Editing a minibinder against an antibiotic biosynthesis monooxygenase

The target was an antibiotic biosynthesis monooxygenase from Alphaproteobacteria.

Target sequence: MANAESRSPVNKALFVRLRAKPGKEADVEAFLRDGLAAVMEEPDTTTWYALRFGHDDFAIFDTFPGDAGRLAHLAGKVGRALVAKTPELLDGLPKIEDAQVLAYKLTDQSGEVRD

Starting binder sequence: MIEKIKKKKEKYMKEIKKIVKDEETRKIYKKMLESEDIDLLLVALEVLAEKLGGEKGAEEARKELEAQALEYLKKKANQ

Here is the predicted structure of the unmutated complex.
Amino acid sequence: MANAESRSPVNKALFVRLRAKPGKEADVEAFLRDGLAAVMEEPDTTTWYALRFGHDDFAIFDTFPGDAGRLAHLAGKVGRALVAKTPELLDGLPKIEDAQVLAYKLTDQSGEVRD
Amino acid sequence: MIEKIKKKKEKYMKEIKKIVKDEETRKIYKKMLESEDIDLLLVALEVLAEKLGGEKGAEEARKELEAQALEYLKKKANQ
């Protein structure tokens, strides 16, 4: 039987906000840029964006087909590295929000996410 | 039912001085373990498991907690 709950590859998301400690802004940016290599090894992380909003304000936005992929990313090497670097690099704790993707568009791909 | 997550949290809180030697770093991990943010709590548990047993320790902890983590996340999404 086909799974009646088939899910798009872009379905669940994490939004993670980060504040760099004064003087650690370049280190946070470098850390985030370096994370791409590890993320490329994660088959269930379907999109991944490292973002900078200003001098010391950063974020990660990423998407997954389901909760299992989201958990695997969060608890995997990338997520652990981020949390392990928190005392050295971040002002405060990462703010992690789970999200349901409602709609998305990528070049040559788009859709409305149904659950 | 998050009994395994709660037990692991309690274990690492008791053992935190053994796992994390630096006092300031330890305070930060305690905040993570006490966080109401289940995602942050789960990752903190994985980091502490990694400090104790390396990548294999983190993988074992993830396998142990995975079912309850997924169950909790489903319940939270329905709230």

Every structure and outcome here is a model's prediction, and none has been verified by measurement.

Design 1. We begin with D37→R, in a binder loop, where the aspartate only grazed the target's I96. With this edit in place, the binder was predicted to underperform the starting sequence, which remained the working design. The arginine lay against target I96 and formed a salt bridge with D98, but the binder's D39 lost target I96, and its L40 lost both L93 and I96. That packing was probably worth more than the bridge and the other contacts gained.

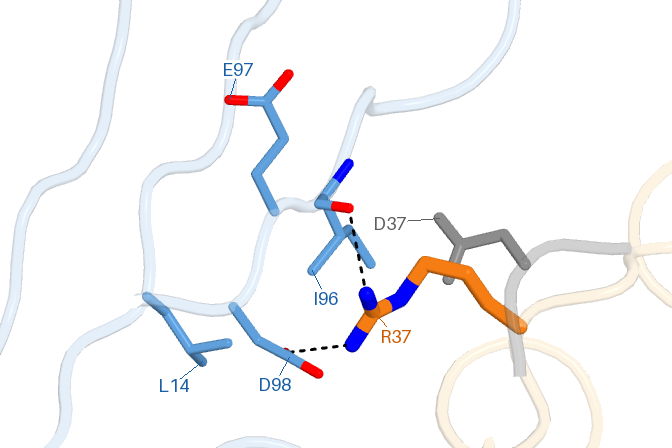
D37→R near target L14, I96, E97 and D98, with the old side chain gray, the new one orange and target residues blue. Only one of the repeated predictions is pictured each time, with dashes for its possible hydrogen bonds; the text goes by what most predictions agree on, which may be fewer bonds.

Design 2. Next came D39→V + L42→Y + L73→K. In binder helix 3, D39 rested on target L74 and I96, close to the like charge of D98, while L42 brushed target L71. In helix 4, L73 just reached target D98. With these edits applied, predicted binding was sharply reduced. The binder could not be placed reliably, so there were no contacts to show which edit was responsible.

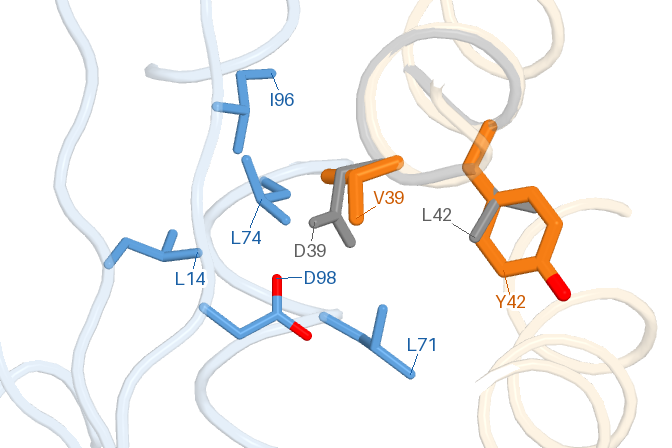
D39→V + L42→Y among target L14, L71, L74, I96 and D98.

Design 3. E46→I changed a helix 3 glutamate that lay against target A75 and R80. Due to this edit, the modelled interaction was reinforced, and this became the working design. Isoleucine kept the same partners, while binder D39 gained a salt bridge with target R70 and binder L73 met target D67. A branched, nonpolar side chain presumably suited the alanine's methyl group and the arginine's hydrocarbon stem better than a carboxylate did.

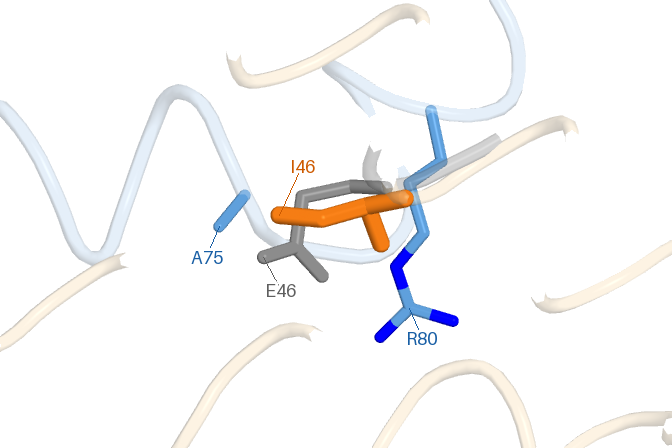
E46→I beside target A75 and R80.

Design 4. Now take V43→L + E66→L. In helix 3, V43 sat against target L74, R80 and V83. In helix 4, E66 touched target L71 and hydrogen-bonded to the backbone of A72. When these edits were made, predicted binding went down steeply. L43 additionally reached target G79, L66 could not make the hydrogen bond, and other binder residues lost contacts, including V47 with target A84. Crowding at 43, the missing bond, or both may have been the cause.

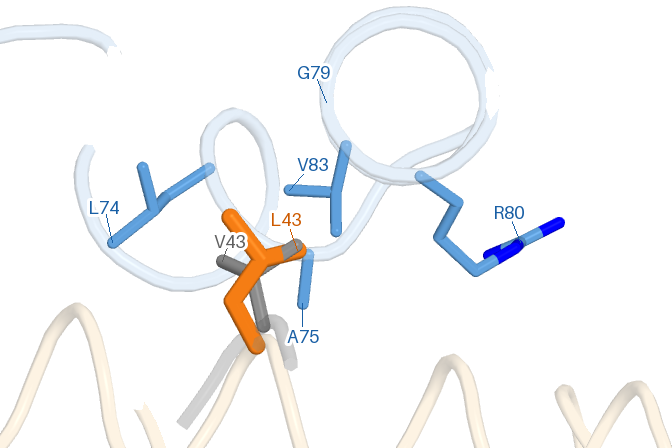
V43→L with target L74, A75, G79, R80 and V83.

Design 5. E24→K + Y29→F altered helix 2, where E24 had no steady target contact and Y29 lightly touched target V83, A84 and P87. In the prediction, the pair left the binder holding the target far less tightly. The binder took up a different pose, with K24 on target A68 and F29 on target L71. Because the whole arrangement had changed, those contacts said little about either edit at the original site.

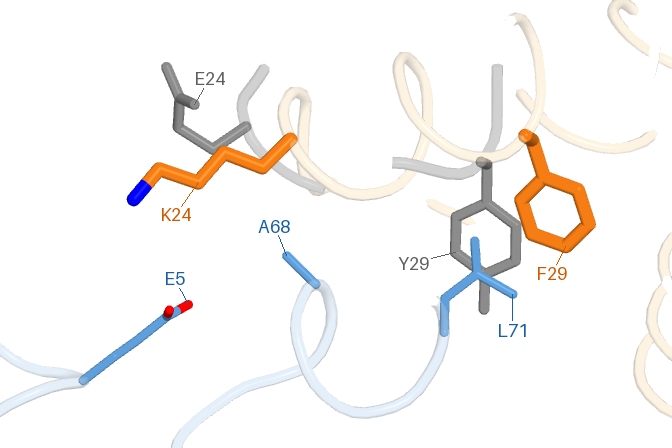
E24→K + Y29→F near target E5, A68 and L71, with the old binder laid onto the new pose.

Design 6. Y29→F + I46→M again replaced the tyrosine skimming target V83, A84 and P87, this time along with the isoleucine on target A75 and R80. This variant was expected to bind much more weakly than the working design. The pose changed here too, putting F29 on target L71 and M46 on target L93, P94 and I96. Both rearranged designs shared Y29→F, but neither tested it alone.

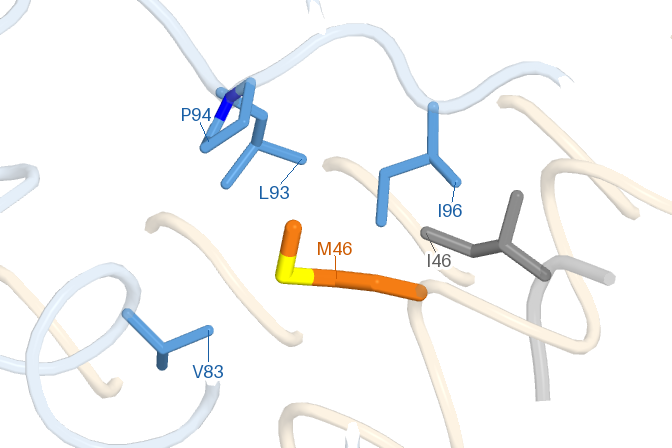
I46→M near target V83, L93, P94 and I96, with the old binder superimposed on the new pose.

Design 7. In I28→T + Y29→F + L42→M, the old I28 leaned on target P87, Y29 had its glancing contacts nearby, and L42 scarcely met target L71. With these edits in place, the binder appeared in the model to outbind the working design, and all three were carried forward. T28 kept target P87, F29 now settled against it, and M42 made fuller contact with target L71. Firmer nonpolar packing was a plausible reason, though no single edit could claim it. Evidently, phenylalanine at 29 could be compatible with this pose.

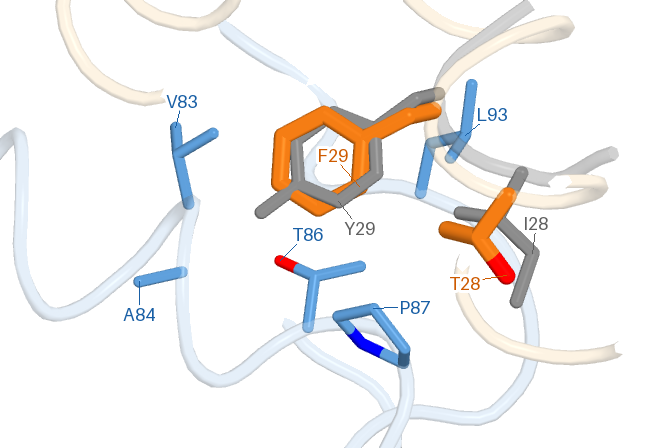
I28→T + Y29→F beside target V83, A84, T86, P87 and L93.

Design 8. T25→S + D37→S changed a helix 2 threonine resting on target P87 and the loop aspartate at the edge of target I96. With the pair applied, computed binding was enhanced, and both serines joined the working design. Their own contacts were unchanged and did not explain the gain. Farther away, binder R62 gained hydrogen bonds to the backbone of target A72 and A75, which may have reflected a small shift in how the binder sat.

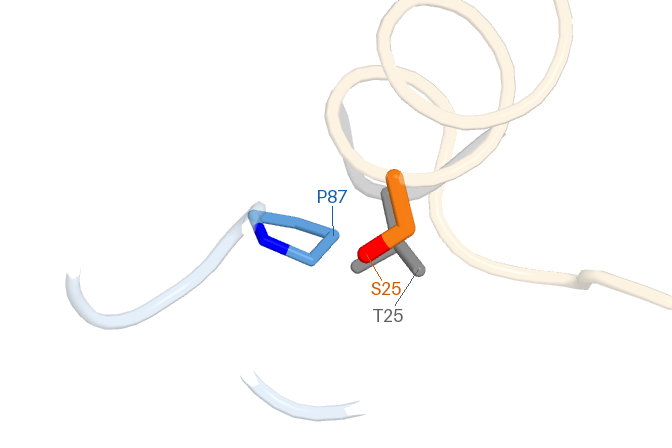
T25→S next to target P87.

Design 9. A44→Y + L70→Y replaced a helix 3 alanine that grazed target V83 and a helix 4 leucine lying across target D67, A68 and L71. Due to these edits, the predicted interaction was severely undermined. Y44 pressed on target V83 and Y70 kept the leucine's partners, while binder R62 lost its hydrogen bond to target A75. One or both rings may have been too bulky to fit comfortably.

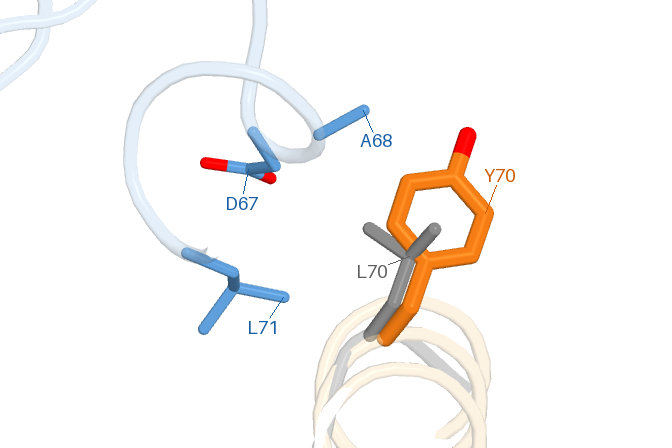
L70→Y against target D67, A68 and L71.

Design 10. Then came V47→E + A69→M. In helix 3, V47 nestled against target R80, V83 and A84, and in helix 4, A69 touched target L71. Once both edits were made, computed binding fell a long way, and no dependable pose emerged. Burying a carboxylate against valine and alanine could have been costly even with an arginine nearby, although this design alone could not separate the two edits.

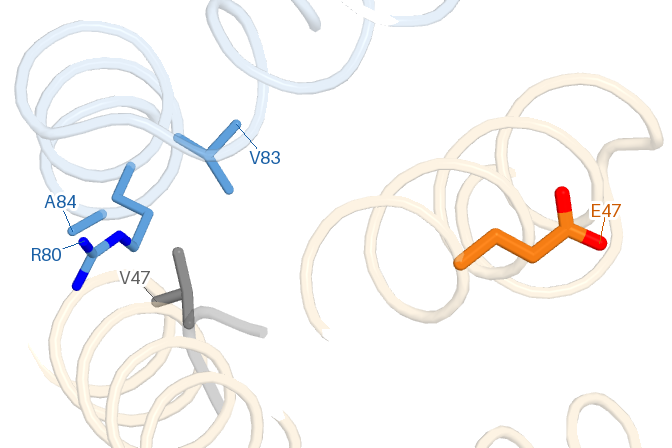
V47→E near target R80, V83 and A84, with the variant laid onto the earlier design's pose.

Design 11. L40→M + V43→L + V47→L changed the nonpolar face of helix 3. L40 had covered target L93 and I96, while the two valines together covered target L74, R80, V83 and A84. These edits probably left the binder far less tightly bound, according to the model, which could not settle on a placement. All three positions stayed hydrophobic, so side-chain size or shape was the likelier problem.

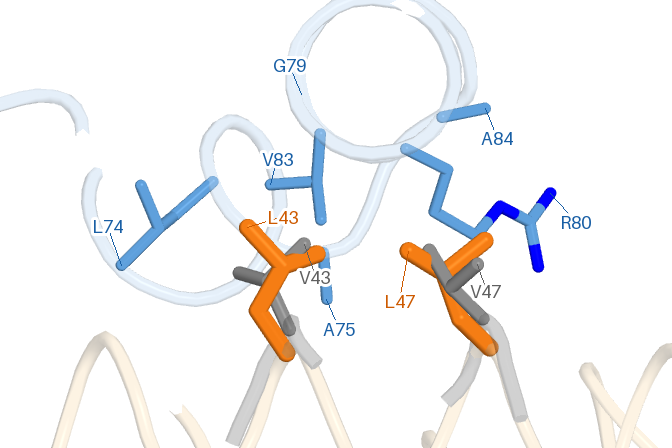
V43→L + V47→L among target L74, A75, G79, R80, V83 and A84.

Design 12. V43→D changed only the valine that sat on target L74, R80 and V83. Compared with the working design, this variant was expected to bind far more weakly. It had no reliable pose to inspect, but the chemistry suggested a reason. Aspartate is close to valine in size, yet its charge would have had to give up water to enter a largely nonpolar patch.

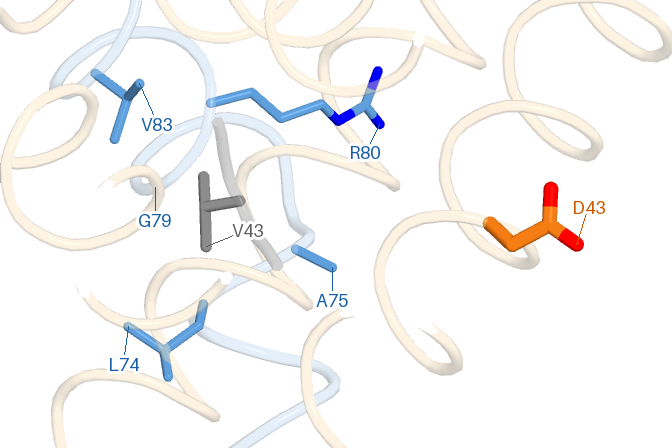
V43→D near target L74, A75, G79, R80 and V83, with the variant superimposed on the earlier design's pose.

Design 13. Consider T28→Y + D39→R + V43→Y. By now T28 touched target T86 and P87, D39 paired with target R70 while resting on L74 and I96, and V43 held target L74, R80 and V83. With these edits in place, the binder was predicted to fall well short of the working design. Both tyrosines made hydrogen bonds to the target's backbone, and R39 formed a salt bridge with target D98. However, R39 also faced the positive charge of target R70, and binder R62 lost its hydrogen bonds to target A72 and A75. Repulsion at 39 and bulk at 43 may have outweighed the new contacts.

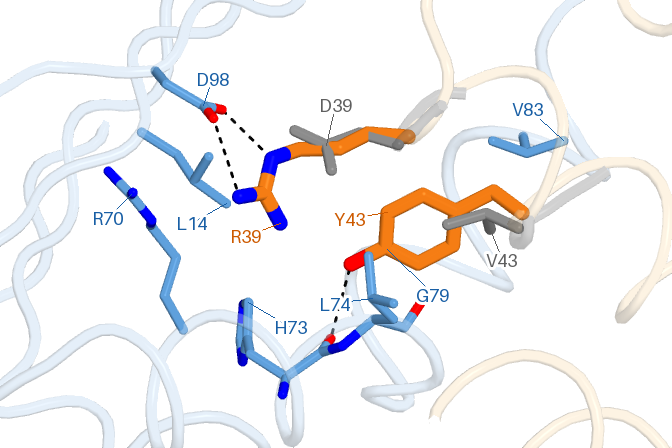
D39→R + V43→Y among target L14, R70, H73, L74, G79, V83 and D98.

Design 14. Q68→D + A69→M altered helix 4, where Q68 had no lasting target contact and A69 touched target L71. With these edits applied, binding was predicted to be enhanced, and both entered the working design. D68 still made no steady contact, while M69 lay on target L71, which gained binder E66 as a neighbor and lost binder L73. Methionine may have covered that leucine more fully, though an indirect effect of D68 was possible. The result also made V47→E the likelier culprit in design 10.

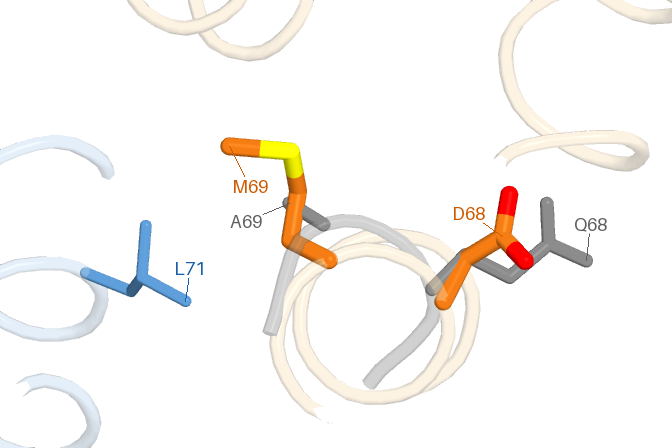
Q68→D + A69→M near target L71.

Design 15. S25→V + A58→L replaced the serine on target P87 and a helix 4 alanine just within reach of target R80. The modelled interaction was essentially undisturbed, and the working design stayed as it was. V25 kept target P87 and L58 leaned on target R80, but binder F29, V43 and I46 lost their contacts with target P87, R80 and A75, respectively. The gains and losses seemed to cancel.

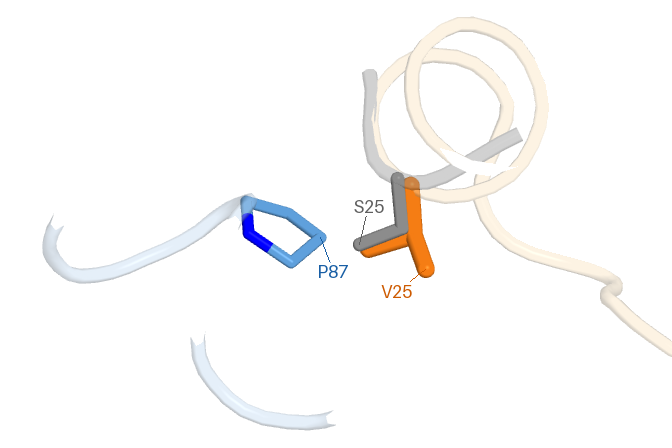
S25→V next to target P87.

Design 16. M13→K + I46→M changed a helix 1 methionine with no steady target contact and the isoleucine on target A75 and R80. When these edits were made, predicted binding went down, and neither was kept. K13 still lacked a steady partner and M46 touched the same residues, so the contacts did not explain the loss. Methionine's flexibility at 46 may have carried a cost, or lysine may have disturbed the binder's own fold.

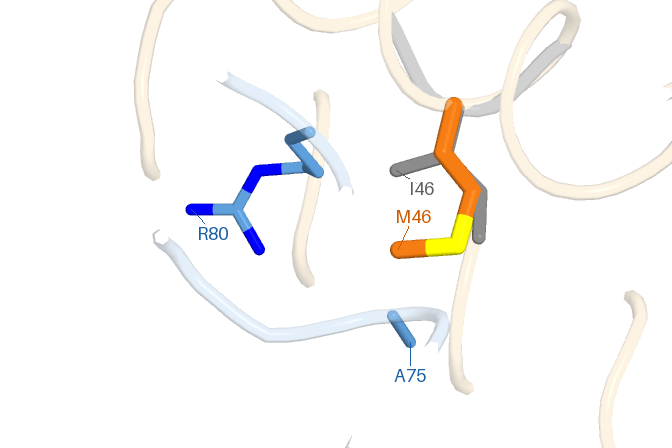
I46→M beside target A75 and R80.

The best overall was design 14, which was predicted to bind far better than the starting sequence, with a confidently modelled interface. It carried T25→S + I28→T + Y29→F + D37→S + L42→M + E46→I + Q68→D + A69→M.

Final binder sequence: MIEKIKKKKEKYMKEIKKIVKDEESRKTFKKMLESESIDLLMVALIVLAEKLGGEKGAEEARKELEADMLEYLKKKANQ

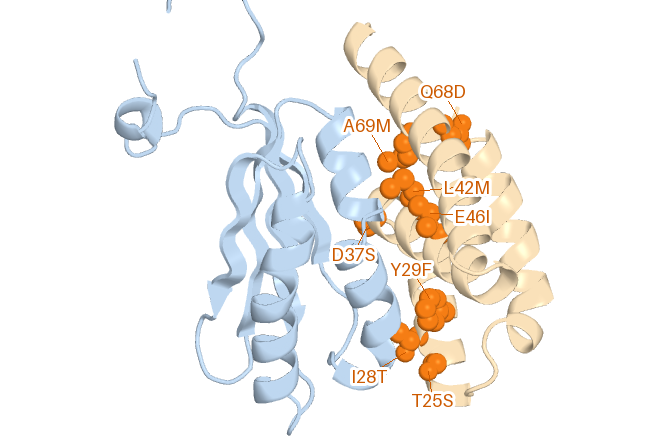
The whole final complex, with the target pale blue, the binder pale orange and the side chains that differ from the start as orange spheres.

So what did this target want from a binder? The predictions favored a closely fitting nonpolar face on binder helix 3. Its V43, I46 and V47 covered target L74, A75, R80, V83 and A84, flanked by L40 on target L93 and I96, and M42 on target L71 and L74. Compact, beta-branched side chains were favored at 43, 46 and 47, and E46→I was the only improvement traced to a single edit.

Around that core, the favored designs set small residues at binder 25 and 28, with phenylalanine at 29, against target P87. Binder M32 lay on target V83, T86 and L93, and binder M69 and L70 lay on target L71. These preferences were less certain, because the residues either arrived in groups or were retained from the start. Acidic binder residues supplied the salt bridges, D39 with target R70, and E50 and E55 with target R80.

The predictions argued against a negative charge at binder 43, and probably at 47. They also disfavored arginine at 37, and the combinations that enlarged 43 or 47, replaced D39, or put tyrosines at 44 and 70. Extra salt bridges and hydrogen bonds were no guarantee of better predicted binding when they came at the expense of the existing fit.